Substitutions in a minibinder directed at the UPF0225 protein NCTC5908_00995

The target is NCTC5908_00995, a UPF0225 family protein from Pseudomonadota. The site addressed here draws on helices, strands and loops, and mixes aromatic and aliphatic side chains with polar groups. Every structure and outcome below is computed, and none rests on a binding measurement.

Target sequence: MTALLDSNCPCQSQQTYQDCCGRFHASEQLPQTAEQLMRSRYAAYVLKNVPYIVETTVPRQQALLNVQAIQTWAENTQWLGLQILKTETLSKLQSAVEFNAVFQGEEGEQSHHERSIFVKIDGRWYFVDPTVPLPTMKQPCVCGSGKKFKHCCGGFL

The starting binder, a three-helix protein of 63 residues: MTRLERAFEEMLEMLKQGLGGMGAHYFILRELKKKYNLTSEERRELYRMMKEAIEEMRRRYRQ

Predicted structure:
């Protein structure tokens, strides 16, 4: 544990784990931006910290996650790096982070490009998982705001 | 039905299973290639079919 704390953070911020994502994983602080949250989720995949991946997903989506599949994906993947491409404030409560996650694929190094949407709920950032069953555009948003999905998180997916 | 078509149908169901992002669709491809004993060519075709399915789902939410 001490050796991990002093190592470079897996998110490749060039800070130590202790000074970067480790504080979020230890629940000592909350991510202050969508980028910090996204970096900490990547680091959680590298470290196989599935509880953190689950708890940082929109609360109403957490029960819909296939936790075993997430665990298998994290455990059986050789993670090679993370490149933040763009961050974007979409609204008062939603932000996007565009990134490449790099891993060892079957045919060599694979760079996965993703634009992820994050929402701030009661002061805390969460990942909006587009792969769970989603409400219709006229139904209430998954974030719990009471707005229609079309006019809230759904409009940015 | 071909094994590729069966794999595609199962892929559509797996895409609904909250996978946490971070490239987890490659987990789906790896699992289905193994389950249906797909060739490398069939896996590449399944990948193209999956990408189109994902993009179509996103287009529906943007309209």

Initially, the loop between the binder's first two helices hydrogen-bonds through its backbone to target residues including N66, H112 and T131. Helix 2 lies against target W73, while the end of helix 3 reaches target L134, M137 and F149. All substitutions are in the binder. Each variant is made from, and compared with, the reference, meaning the best design so far.

1. Y26E with R30H makes predicted binding weaker, so the starting design remains the reference. In helix 2, Y26 rests against target W73, F103 and H112, whereas glutamate loses H112. H30 meets target E106, which arginine only grazes. A carboxylate is plausibly a poor replacement for a ring among aromatic neighbours, although the two substitutions are not separated.

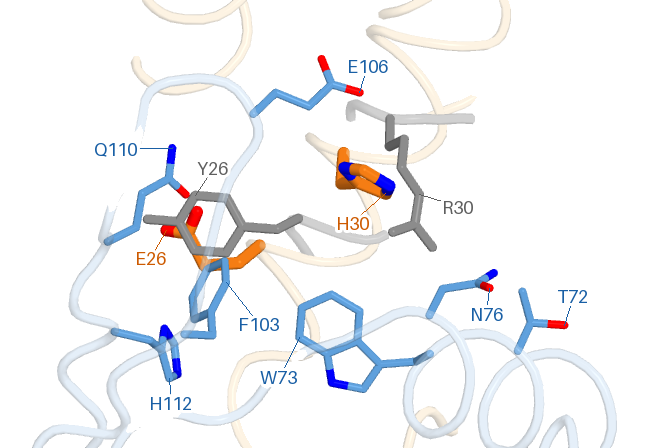
Y26E and R30H, with old side chains in gray, new ones in orange and target residues, including W73, F103, E106 and H112, in blue. These views use one predicted model apiece and draw its polar contacts as dashes; the description keeps to bonds found in a majority of the models.

2. The loop substitutions G18Q and L19V are predicted to destabilize the complex greatly and are discarded. In the reference, the backbones of G18 and L19 hydrogen-bond to target N66 and T131, respectively. The variant cannot be placed reliably. Losing a flexible glycine or adding a β-branched valine may disfavor the loop's bound shape.

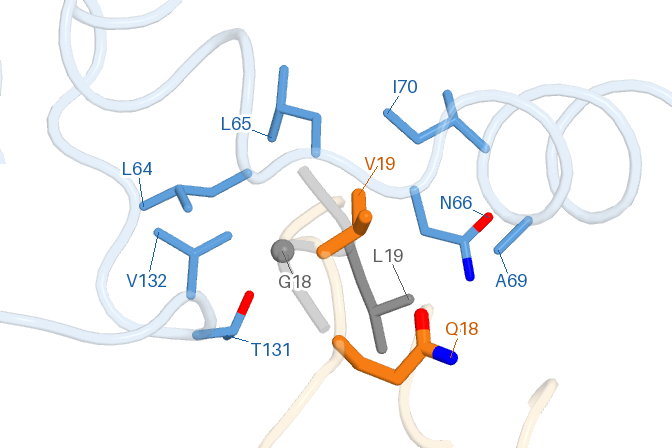
G18Q and L19V beside target N66, A69, I70 and T131.

3. With G23I and Y61N, predicted binding is weaker, and the reference stands. Loop residue G23 bonds through its backbone to target H112, and Y61 in helix 3 lies against target L134, M137 and F149. The variant's placement is uncertain, so crowding at the loop and lost hydrophobic contact at the helix both remain possible causes.

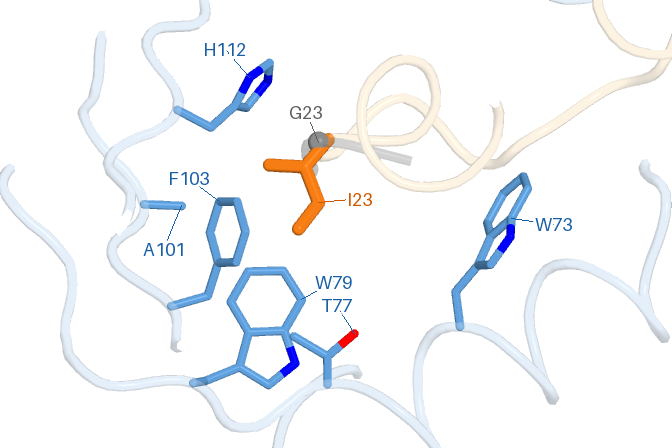
G23I among target W73, W79, F103 and H112.

4. H25Q and Y47K together are predicted to stabilize the complex, and this variant becomes the reference. In helix 2, glutamine makes less contact with target H112 than histidine does. In helix 3, lysine brushes target Q110, where tyrosine has no consistent partner. These faint contacts do not explain the gain, though a new backbone hydrogen bond between binder G18 and target T131 may contribute.

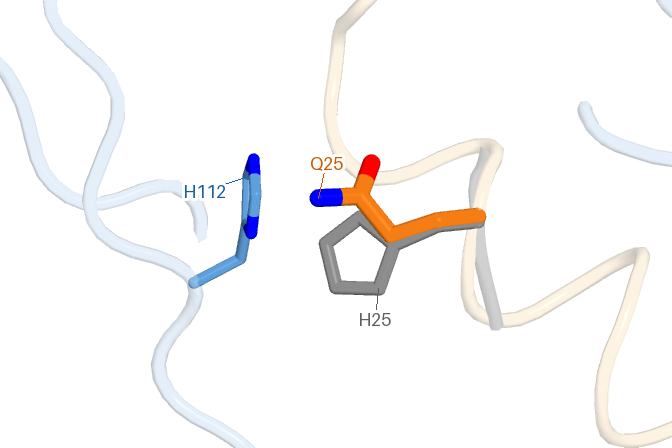
H25Q next to target H112.

5. K16R leaves predicted binding essentially unchanged and is not retained. At this helix 1 position, both lysine and arginine skim target T131, V132 and P133, consistent with a peripheral site that accepts either long, positive side chain.

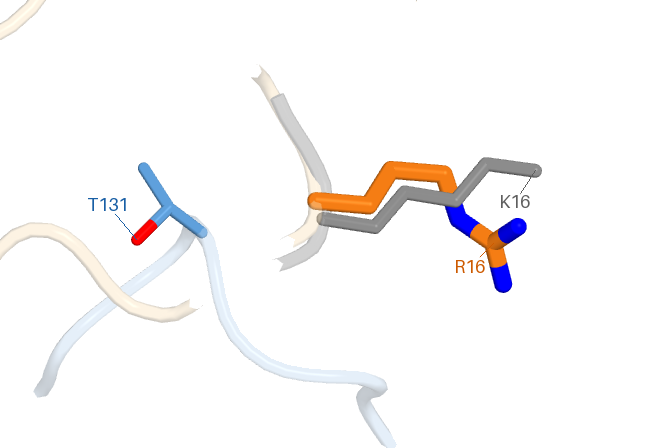
K16R near target T131.

6. G20K makes predicted binding much weaker and is rejected. The backbone of this loop glycine hydrogen-bonds to target R41, Y45 and D129, while the lysine variant has no dependable binding mode. Lysine may disturb that backbone geometry or bring an unfavorable charge near target R41.

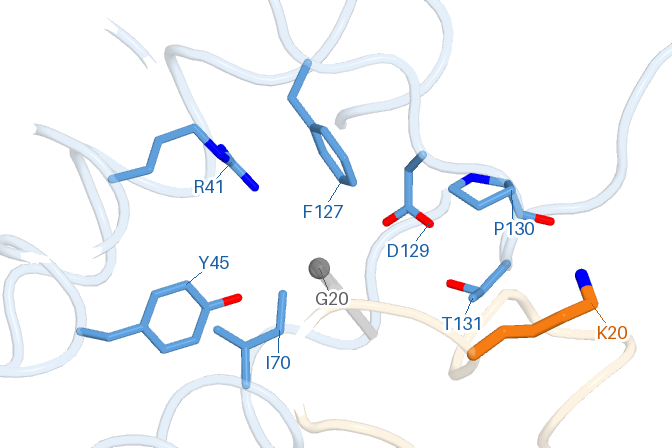
G20K, with the variant laid onto the earlier design's pose, near target R41, Y45 and D129.

7. Combining L19V with Y26R is predicted to destabilize the complex severely, and neither is kept. The reference's L19 backbone bonds to target T131, while Y26 contacts target W73, F103 and H112 and hydrogen-bonds to Q110. No trustworthy arrangement emerges for the variant. Both positions figure in earlier losses, and either could be responsible.

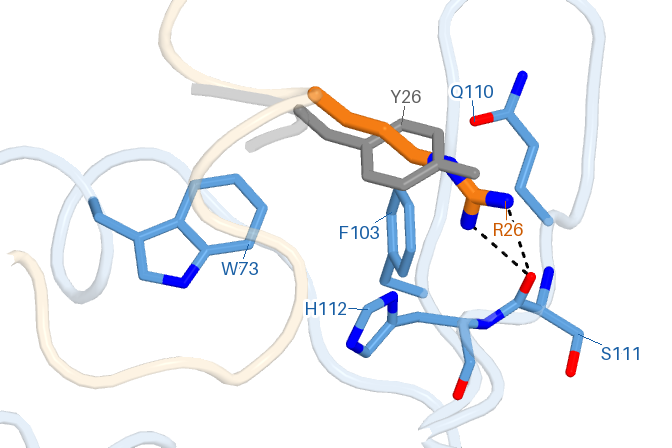
Y26R beside target W73, F103, Q110 and H112.

8. G20F gives stronger predicted binding and provides the new reference. Glycine's backbone bonds to target R41, Y45 and D129 give way to phenylalanine contacts with target E114, P130 and T131. Binder G18 and L19 lose their backbone bonds to the target, while binder L15 gains one to T131 and Q17 settles against N66. The loop apparently reseats itself, with buried ring surface compensating for lost bonds. Bulk alone therefore seems not to explain the lysine result.

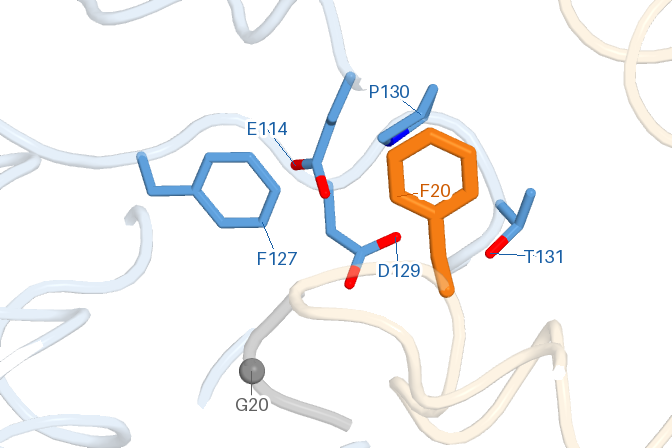
G20F, with the old binder laid onto the new pose, near target E114, P130 and T131.

9. For K16R with F20A, predicted binding is much weaker, and the reference is unchanged. Alanine regains the backbone bonds to target R41, Y45 and D129 and touches I70, but the ring's contacts disappear, as do some made by binder L15 and Y26. Position 16 stays peripheral. Since K16R alone is neutral in an earlier background, F20A is the likelier cause.

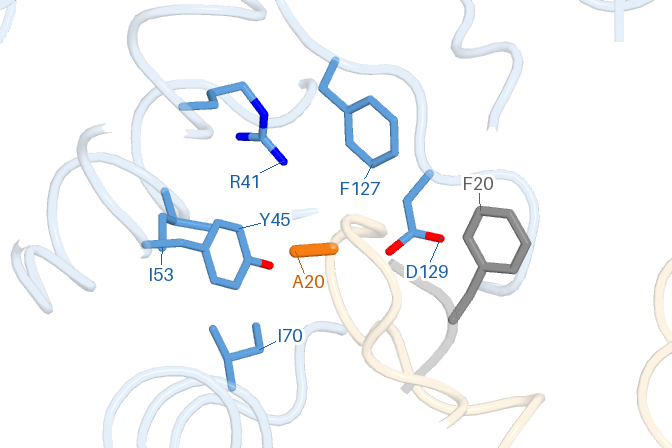
F20A, with the old binder laid onto the new pose, near target R41, Y45, I70 and D129.

10. Q17A and R30E are predicted to destabilize the complex markedly and are dropped. Q17 in helix 1 holds target N66 through backbone and side-chain contacts, and R30 rests on target E106. The variant's own contacts cannot be assigned with confidence. Alanine removes a hydrogen-bonding amide and glutamate could repel E106, so either may contribute.

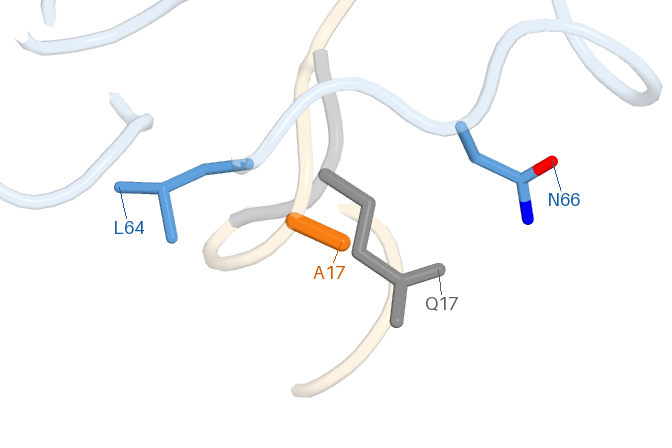
Q17A, with the variant laid onto the earlier design's pose, beside target L64 and N66.

11. F20M with Y26K yields far weaker predicted binding, leaving the reference in place. Two rings are removed: F20 from target E114, P130 and T131, and Y26 from target W73, F103, G105 and Q110. The tyrosine also bonds to the target's E106 backbone. Flexible chains may fill these spaces poorly, but the variant has no reliable pose to confirm this.

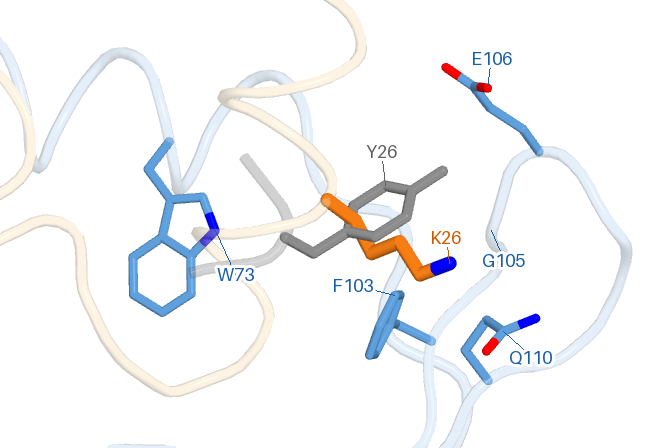
Y26K near target W73, F103, G105, E106 and Q110.

12. F20G with G21T is predicted to stabilize the complex, and both are carried forward. The restored glycine only grazes target T131. Threonine, replacing a glycine with little contact, hydrogen-bonds to target E114 and lies against F127, a pairing that suits its hydroxyl and methyl groups. Binder K16 and R58 also gain contacts with target P133 and P130, respectively. This new reference differs from variant 4 only by G21T, so its advantage over that design belongs to threonine.

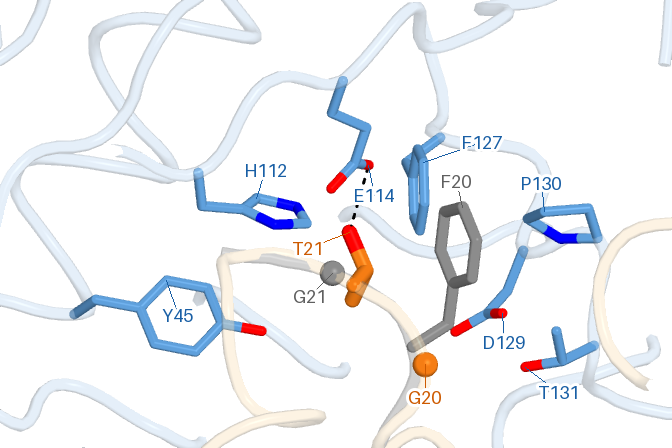
G21T and F20G among target E114, F127, P130 and T131.

13. With K16L and Q25M, predicted binding is much weaker, and neither is adopted. Leucine loosens lysine's contact with target P133, while methionine, like glutamine, scarcely reaches target H112. Binder G18 and L19 regain backbone bonds, but L15 and Q17 lose hydrogen bonds to target T131 and N66. A poorer seating of helix 1 may underlie the loss.

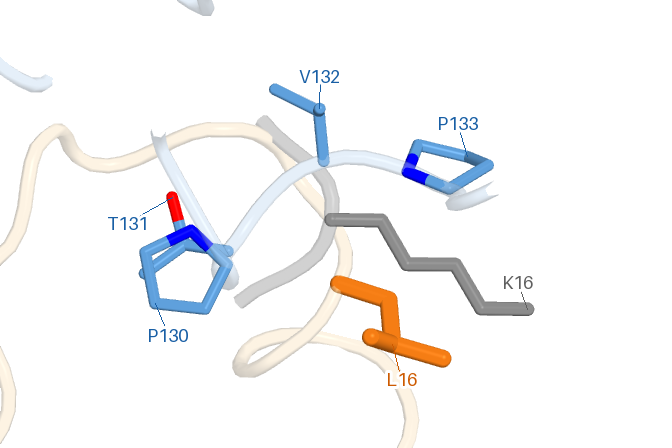
K16L beside target P130, T131, V132 and P133.

14. K16F and Y26N are predicted to destabilize the complex greatly, so the reference holds. Phenylalanine makes only glancing contact with target P133, and asparagine trades tyrosine's contact with target F103 for a hydrogen bond to Q110. Binder T21 also loses its bond to target E114. New contacts around target W73 and N76 apparently fail to compensate.

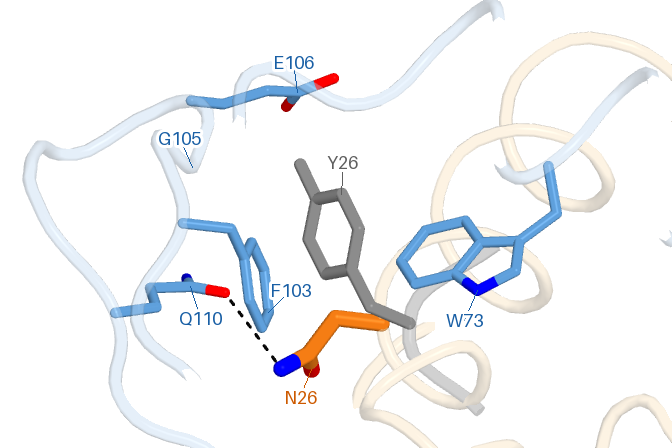
Y26N near target W73, F103 and Q110.

15. K16Q with R58V leaves predicted binding about the same and is not carried forward. Glutamine preserves the contact with target P133. In helix 3, valine meets target L157, replacing arginine's contact with target P130 and bond to the R115 backbone. Both changes may be tolerated, or their effects may cancel.

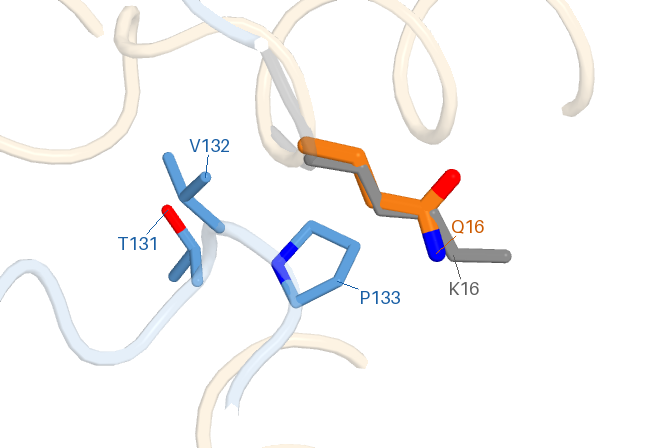
K16Q beside target T131, V132 and P133.

16. Q17S with T21G makes predicted binding weaker and is set aside. Serine exchanges glutamine's contacts with target N66 for a backbone bond to T131, and glycine gives up threonine's hold on target E114 and F127. The result agrees with the benefit of T21, leaving the role of Q17S unresolved.

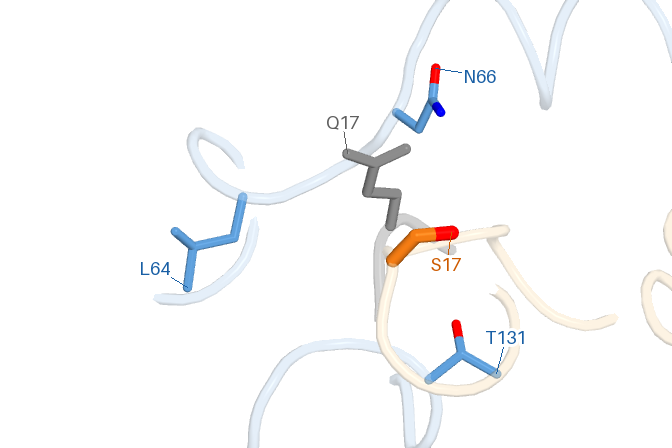
Q17S near target L64, N66 and T131.

The best design overall is variant 12, which differs from the start by G21T, H25Q and Y47K. Its predicted binding is much stronger than the starting design's, and its interface is modelled with confidence.

Final sequence: MTRLERAFEEMLEMLKQGLGTMGAQYFILRELKKKYNLTSEERRELKRMMKEAIEEMRRRYRQ

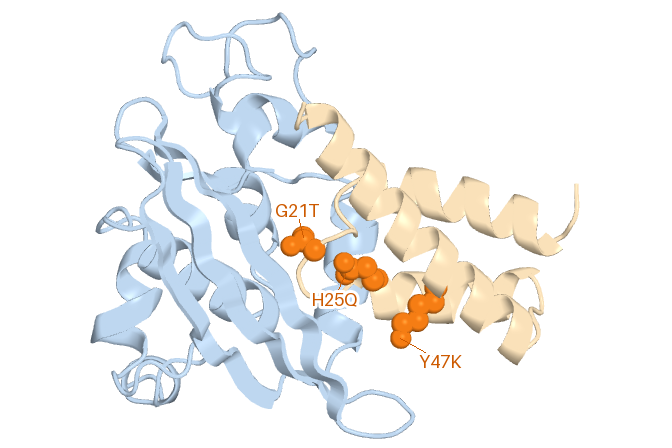
The final complex, with the target in pale blue, the binder in pale orange and side chains that differ from the start as orange spheres.

The predictions favor a binder whose loop fits closely into the site. Binder M22, never varied, occupies a hydrophobic pocket formed by target M38, Y42, Y45, W79 and F99. Beside it, threonine at position 21 is well supported, offering a hydroxyl to target E114 and nonpolar surface to F127. Position 20 does best as glycine next to that threonine, although phenylalanine helps when position 21 is glycine.

Around the loop, the models favor a long, polar-tipped side chain at binder position 16 against target P133, and an amide at 17 for target N66. Aromatic rings at binder positions 26 and 27 cover target F103 and W73, and another at 61 covers target L134, M137 and F149. These preferences are less certain, because they rest largely on paired substitutions or on contacts alone, and Q25 and K47 are likewise supported only as a pair.

The clearest substitution to avoid is lysine at binder position 20, with alanine there probably unfavorable too. The paired variants also caution against replacing G18 or G23, placing valine at 19, removing the ring at 26, introducing a bulky hydrophobic residue at 16, or putting a negative charge at 30 near target E106.